Nanobody substitutions against a Fulvivirga DUF4296 domain-containing protein

Target sequence: MKIFKIFLLSWILVGCSKGNEVPEDIVAKDKLVPLMLDIYLAEVKLSNLKIVRDTAVSIFETYEGYLFEKHNIDREQYMKSMTYYYDHTEELELIYEALLDTLTVRETKLKAIEDAKMAKRDSLKKRK

Starting nanobody, numbered sequentially along the chain like the target: EVQLVESGGGLVQAGGSLRLSCVASGIKQPLEFMAWYRQPPGNERDWVATIVGPRLFYADSVKGRFTVSRDNAKNTLYLQMNSLEPEDTATYYCWDIVEEIWGQGTLVTVSS

Co-folded model of the target and the binder:
Amino acid sequence: MKIFKIFLLSWILVGCSKGNEVPEDIVAKDKLVPLMLDIYLAEVKLSNLKIVRDTAVSIFETYEGYLFEKHNIDREQYMKSMTYYYDHTEELELIYEALLDTLTVRETKLKAIEDAKMAKRDSLKKRK
Amino acid sequence: EVQLVESGGGLVQAGGSLRLSCVASGIKQPLEFMAWYRQPPGNERDWVATIVGPRLFYADSVKGRFTVSRDNAKNTLYLQMNSLEPEDTATYYCWDIVEEIWGQGTLVTVSS
Repeated sequence: MKIFKIFLLSWILVGCSKGNEVPEDIVAKDKLVPLMLDIYLAEVKLSNLKIVRDTAVSIFETYEGYLFEKHNIDREQYMKSMTYYYDHTEELELIYEALLDTLTVRETKLKAIEDAKMAKRDSLKKRK
Repeated sequence: EVQLVESGGGLVQAGGSLRLSCVASGIKQPLEFMAWYRQPPGNERDWVATIVGPRLFYADSVKGRFTVSRDNAKNTLYLQMNSLEPEDTATYYCWDIVEEIWGQGTLVTVSS
């Protein structure tokens, strides 16, 4: 009876401990991914602006600093965290999966907004 | 729901000054990452200036003549244009880089 209960508890605890066990001074994946996404999107947006390279680099560096403040993440801690995850490929894979999932949700949401606009336009055409 | 409306364009003689306004509606955050662009008649859109937090960046062609400022209480971005030249003739647009939205533009015509 007592041994059987201990095994059940061990099974439940193992199942609940996935995904967030990182050293204390490492940024958790759930906090890191939103910052990484914003940095990526900023880089893409700036590359499309046709600004001379040196000016674009200065703008990006300034905006990147704003993104660190916005997400309340220290730049040194971010660099340390990226080094940590780079050395832990299973954790790094989870980060990239979360990034891809977030980008997919954004694409799906944008498509739904565009489809709703088309449906409204088609409804207006039927009235005439 | 987020909209940008430029105003303050018009006809001005060379050497004159003009102040453009860009009023943002539906935004609940300060205007932290904004840009001014201009499109000369029959040409592509050119970068004019960018504001990122307290920092300002200008295209070489307007540096020293144009000044960007903002009033966060009014959700308004300004472009002060001094020593205007005929080459500054364009439709001026503000752009919220974060929201990826453009205003409708305001026409500036500089006569010689």

All structures and effects described here were computed, and none was measured in an experiment.

Step 1. The CDR1 substitution p.Leu31His was predicted to improve binding over the starting design. Neither leucine nor histidine made a lasting contact with the target, so the contacts did not explain the gain. The variant became the best design so far, and His31 was carried forward.

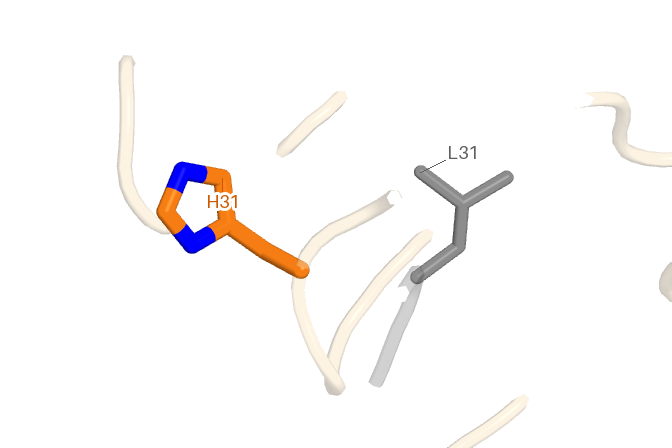
The p.Leu31His site, with no target residue near enough to draw; close-ups show the old side chain in gray, the new one in orange and target residues in blue. In every panel, a dashed line is a polar contact in that particular model; only those that persist from model to model count as bonds in the text.

Step 2. With p.Phe33Glu, also in CDR1, the modelled interface deteriorated sharply. Phe33 had rested against the target's Leu46, Ile59 and Tyr63, whereas the glutamate variant could not be placed reliably. A carboxylate is costly to bury among hydrophobic side chains, which was a likely cause. Phe33 stayed.

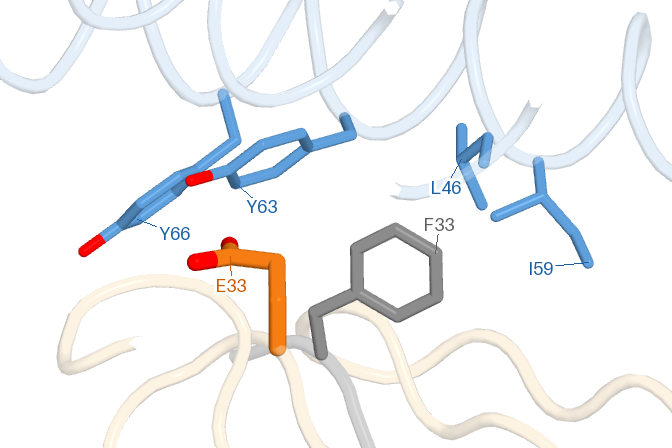
The p.Phe33Glu substitution with target residues Leu46, Ile59, Tyr63 and Tyr66.

Step 3. The p.Phe33Leu variant scored level with the best design so far. Leucine kept the contact with the target's Tyr63 but not those with Leu46 and Ile59. Elsewhere, binder Phe57 reached target Thr55, and binder Ile97 lost its backbone hydrogen bond to target Lys45. A smaller nonpolar side chain seemed tolerable here, but the substitution was not adopted at this step.

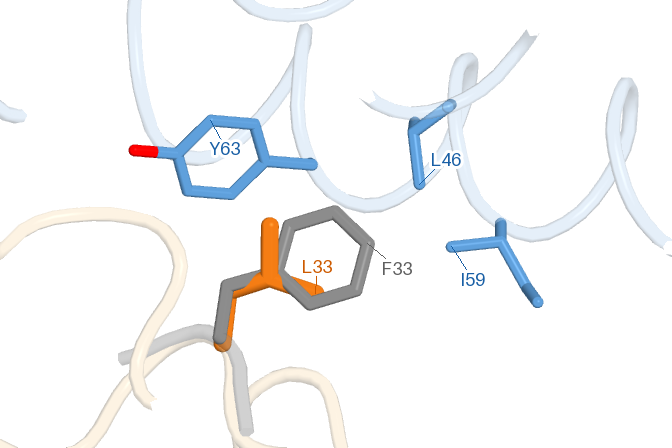
The p.Phe33Leu substitution with target residues Leu46, Ile59 and Tyr63.

Step 4. Together, p.Phe33Asn + p.Val98Ile were predicted to destabilize the complex severely. No dependable binding arrangement emerged. Val98, in CDR3, had only grazed the target's Lys45 and Tyr63, while Phe33 had covered a hydrophobic patch. That made the polar asparagine the likelier cause, though the effects could not be separated. Both substitutions were dropped.

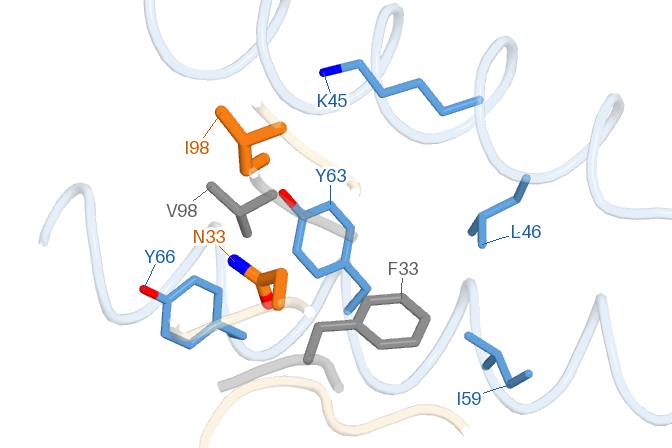
The p.Phe33Asn + p.Val98Ile pair with target residues Lys45, Leu46, Ile59, Tyr63 and Tyr66.

Step 5. In CDR2, p.Phe57Ile scored far below the best design so far. The phenylalanine ring had lain against Ser58, Ile59 and Thr62 on a target helix; with isoleucine, the nanobody's placement became uncertain. Hydrophobicity alone was apparently insufficient, perhaps because a shorter, branched side chain could not cover the same surface. Phe57 was retained.

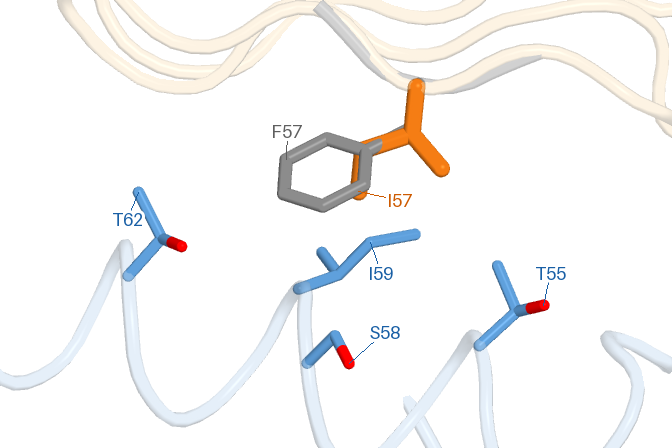
The p.Phe57Ile variant laid onto the earlier design's pose, with target residues Thr55, Ser58, Ile59 and Thr62.

Step 6. At the same position, p.Phe57Asn was predicted to impair binding greatly. Again the complex could not be modelled with confidence. Although an amide could in principle hydrogen-bond to the target's Ser58 or Thr62, it probably offered too little surface to replace the ring against Ile59. The variant was discarded.

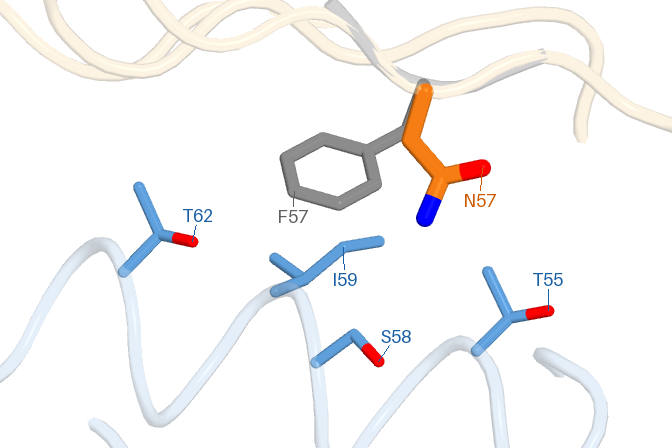
The p.Phe57Asn variant laid onto the earlier design's pose, with target residues Thr55, Ser58, Ile59 and Thr62.

Step 7. The substitution p.Phe57Trp was predicted to stabilize the complex. Tryptophan preserved the contacts with the target's Ser58, Ile59 and Thr62, extended to Thr55 and formed a hydrogen bond to Ser58. Binder Arg55 also gained a hydrogen bond to target Thr62, while binder Glu100 lost its salt bridge to target Lys45. The indole plausibly suited this partly polar surface because it combines a broad face with a hydrogen-bond donor. Trp57 joined His31 in the best design so far.

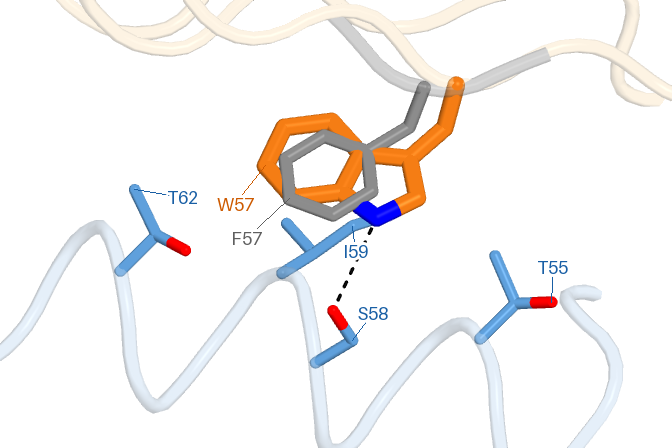
The p.Phe57Trp substitution with target residues Thr55, Ser58, Ile59 and Thr62.

Step 8. With p.Phe33Leu + p.Ile97Leu, the modelled interface improved. Leu33 touched the target's Leu46 and Tyr63 but gave up Ile59. In CDR3, Leu97 contacted target Leu46 in place of Ala42, still lay against Lys45 and Tyr63, and kept the backbone hydrogen bond to Lys45. Binder Glu32 also reached target Tyr63. The leucines may have fitted well together around the same patch. Leu33 alone had been neutral, but that was before Trp57, and Leu97 was not tested alone, so the gain belonged to the pair. Both were carried forward.

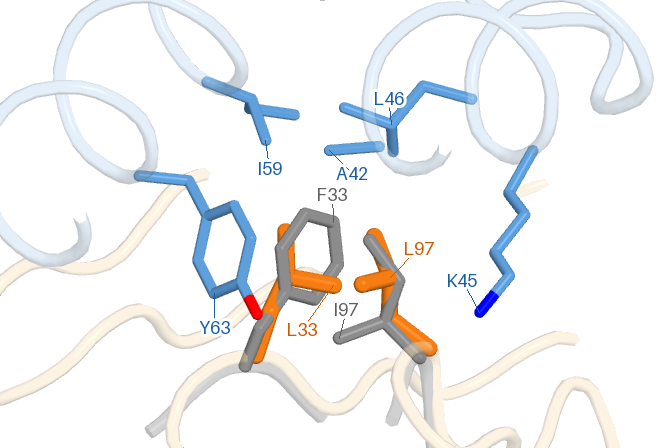
The p.Phe33Leu + p.Ile97Leu pair with target residues Ala42, Lys45, Leu46, Ile59 and Tyr63.

Step 9. The combination p.Glu32Leu + p.Trp57Thr scored far below the best design so far. Glu32, in CDR1, had leaned on the target's Tyr63 and Tyr66, and Trp57 had spanned the helix face from Thr55 to Thr62. The variant gave no trustworthy model of the complex. Loss of the ring at 57 fitted steps 5 and 6, although Leu32 might also have contributed. Neither substitution was kept.

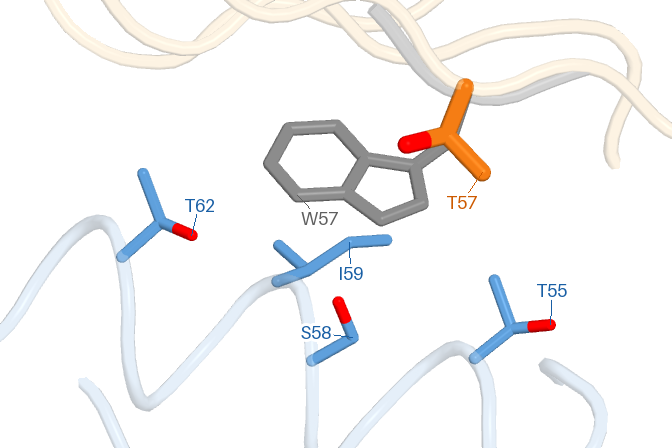
The p.Trp57Thr substitution, with the variant laid onto the earlier design's pose and target residues Thr55, Ser58, Ile59 and Thr62 drawn.

Step 10. In CDR3, p.Glu100Asp left predicted binding essentially unchanged. The shorter aspartate still touched the target's Lys45 but lacked the salt bridge that glutamate had made with Arg106. Nearby, binder Trp95 picked up target Lys45, while binder Leu97 traded its packing against Lys45 for Ala42. Either the salt bridge mattered little or these shifts offset its loss. Glu100 remained.

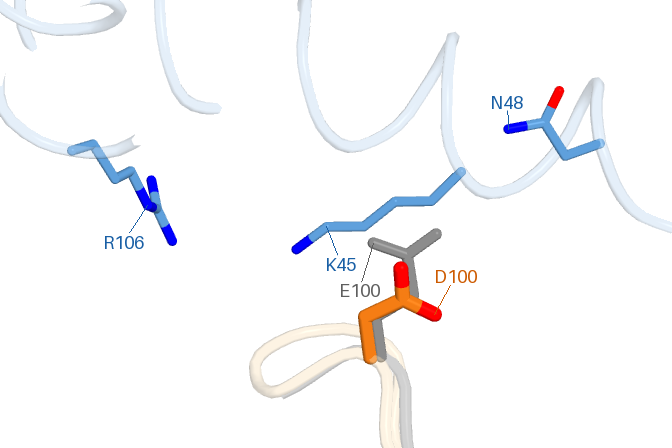
The p.Glu100Asp substitution with target residues Lys45, Asn48 and Arg106.

Step 11. Another CDR3 substitution, p.Trp95Phe, was predicted to impair binding. Tryptophan had lain against Leu49 in a target loop, whereas phenylalanine made no persistent contact. Packing was also lost between binder Glu32 and target Tyr63, binder Leu33 and target Leu46, and binder Leu97 and target Lys45. The larger ring may have both reached the loop and supported the surrounding fit. Trp95 stayed.

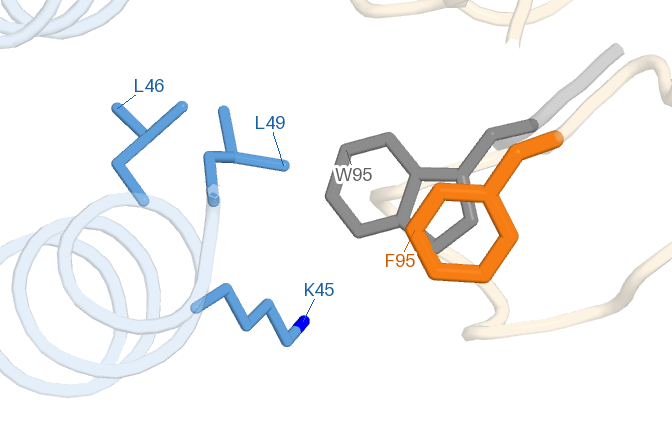
The p.Trp95Phe substitution with target residues Lys45, Leu46 and Leu49.

Step 12. The modelled interface deteriorated markedly with p.Leu33Gln. Glutamine kept the target's Tyr63 but exchanged Leu46 for Tyr66. Binder Glu32 lost both of those tyrosines, and binder Val52 lost Tyr63. New interactions with target Lys45, packing from binder Trp95 and a salt bridge from binder Glu100, did not compensate. Glutamine is close to leucine in size, so polarity was the probable problem, in line with step 2. Leu33 was retained.

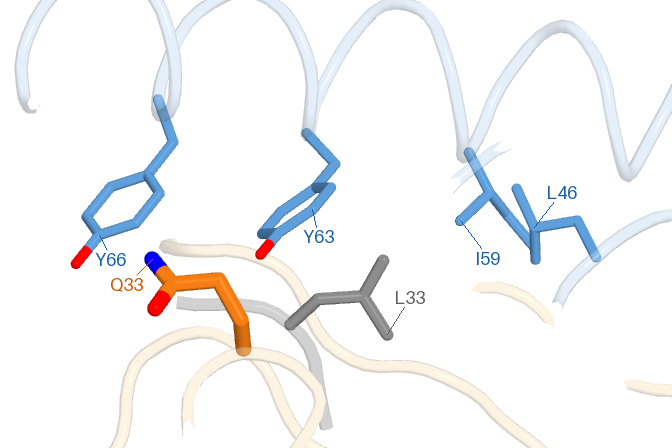
The p.Leu33Gln substitution with target residues Leu46, Ile59, Tyr63 and Tyr66.

Step 13. The charge reversal p.Glu32Arg scored about the same as the best design so far. Arginine lay against the target's Tyr63 and Tyr66 just as glutamate had, although binder Arg55 no longer packed against target Thr62. The tyrosines appeared to accept a long side chain of either charge. With no gain, Glu32 was left in place.

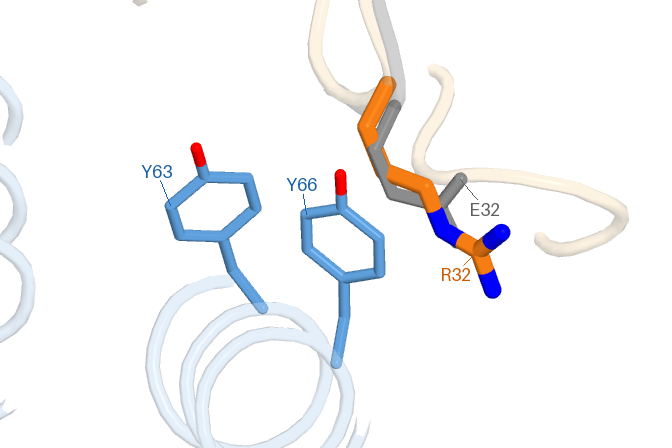
The p.Glu32Arg substitution with target residues Tyr63 and Tyr66.

Step 14. The substitution p.Trp95Tyr was predicted to destabilize the complex. Tyrosine maintained contact with the target's Leu49, which binder Leu97 now touched as well. However, Leu97 lost its backbone hydrogen bond to target Lys45, and binder Glu32 and Leu33 parted from target Tyr63 and Leu46, respectively. Reaching Leu49 was apparently not enough; the indole's size and shape may have helped seat the neighboring residues. Trp95 was kept.

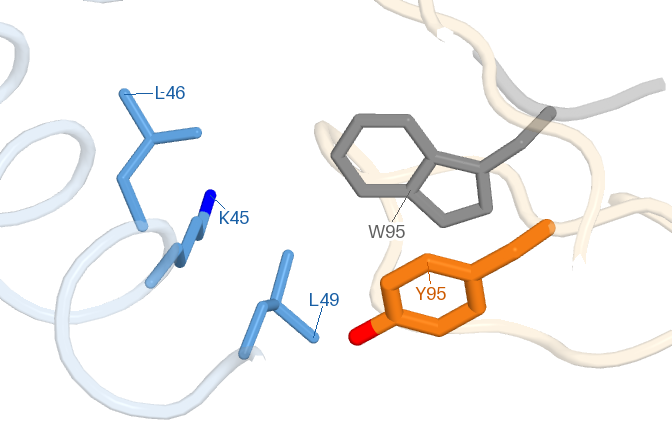
The p.Trp95Tyr substitution with target residues Lys45, Leu46 and Leu49.

Step 15. For p.Trp95Asn, the modelled interface deteriorated severely. Asparagine had no stable contact with the target, and further packing disappeared between binder Leu33 and target Leu46, binder Trp47 and target Thr55, and binder Leu97 and target Tyr63. Binder Glu100 formed a salt bridge with target Lys45, without rescuing the variant. The loss exceeded that with either aromatic replacement, suggesting a need for bulky, nonpolar surface here. Asn95 was not adopted.

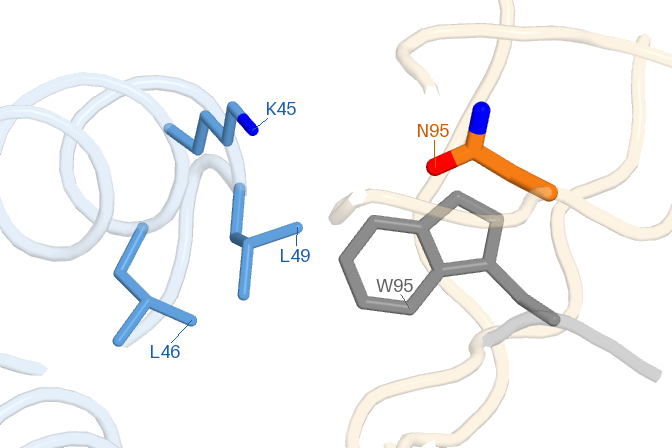
The p.Trp95Asn substitution with target residues Lys45, Leu46 and Leu49.

Step 16. In CDR2, p.Val52Tyr was predicted to impair binding substantially. Valine had nestled against the target's Thr62 and Tyr63; tyrosine kept Thr62 but met Tyr66 instead of Tyr63. Binder Glu32 lost target Tyr63, binder Leu33 lost target Leu46, and binder Val98 lost its backbone hydrogen bond to target Lys45. A hydrogen bond from binder Tyr37 to the backbone of target Leu49 and a salt bridge from binder Glu100 to target Lys45 did not make up for this. The ring was probably too bulky for the site, and Val52 stayed.

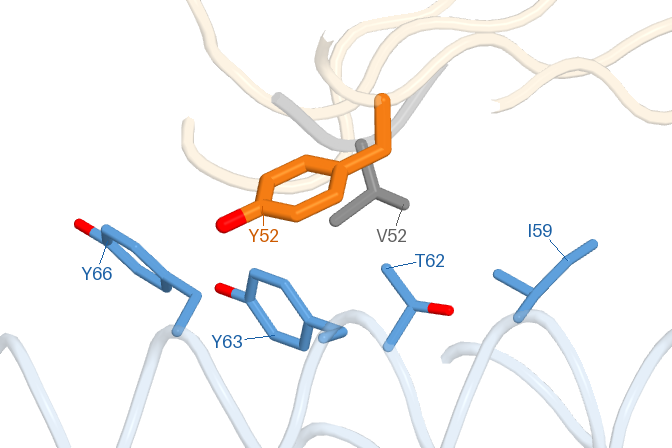
The p.Val52Tyr substitution with target residues Ile59, Thr62, Tyr63 and Tyr66.

Step 17. The p.Leu97Gln variant scored well below the best design so far, a large loss. Glutamine preserved the backbone hydrogen bond to the target's Lys45 and the packing against Lys45 and Tyr63, and added a hydrogen bond to Tyr63. It lost target Leu46, however, and binder Trp102 lost target Leu49. Nonpolar contact seemed to be worth more here than the added hydrogen bond. Leu97 was retained.

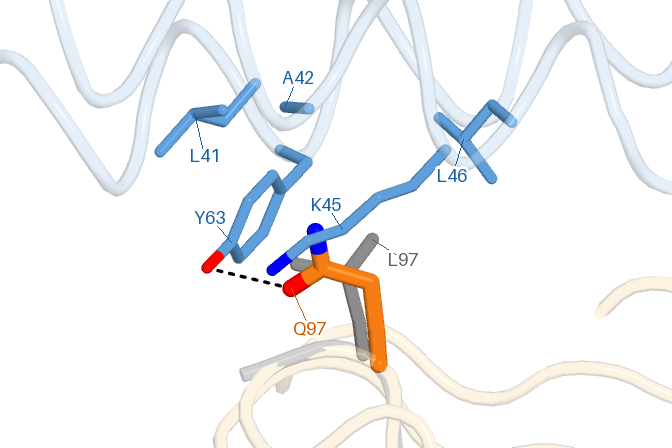
The p.Leu97Gln substitution with target residues Leu41, Ala42, Lys45, Leu46 and Tyr63.

The best design overall was the one from step 8, carrying p.Leu31His + p.Phe33Leu + p.Phe57Trp + p.Ile97Leu. It scored far above the starting nanobody, and its interface was predicted with confidence.

Final sequence: EVQLVESGGGLVQAGGSLRLSCVASGIKQPHELMAWYRQPPGNERDWVATIVGPRLWYADSVKGRFTVSRDNAKNTLYLQMNSLEPEDTATYYCWDLVEEIWGQGTLVTVSS

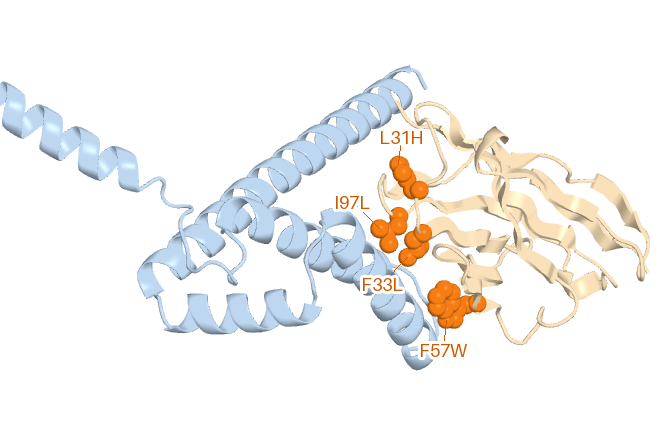
The whole final complex, with the target in pale blue, the binder in pale orange and the side chains that differ from the start as orange spheres.

Against this target, the predictions favored nonpolar coverage of its Leu46 and Tyr63, supplied by leucines at binder positions 33 and 97, with the compact binder Val52 alongside. They favored a large aromatic at binder position 57, best of all tryptophan, across the target's Thr55, Ser58, Ile59 and Thr62, and another tryptophan at 95 against target Leu49. Backbone hydrogen bonds from binder residues 97 and 98 to target Lys45 completed this core. Binder His31 was preferred to leucine for no evident structural reason.

The binder's framework also took part, though it was not varied: Tyr37 and Trp102 met the target's Leu49, Trp47 met its Ile51 and Thr55, and Glu44 paired with its Lys50. There was more latitude at binder position 32, which accepted either charge, and at 100, which accepted either acid. The predictions disfavored polar or charged side chains at binder position 33, glutamine at 97, loss of the ring at 57, smaller residues at 95 and a bulky ring at 52. An added hydrogen bond or salt bridge did not make up for disrupted hydrophobic packing.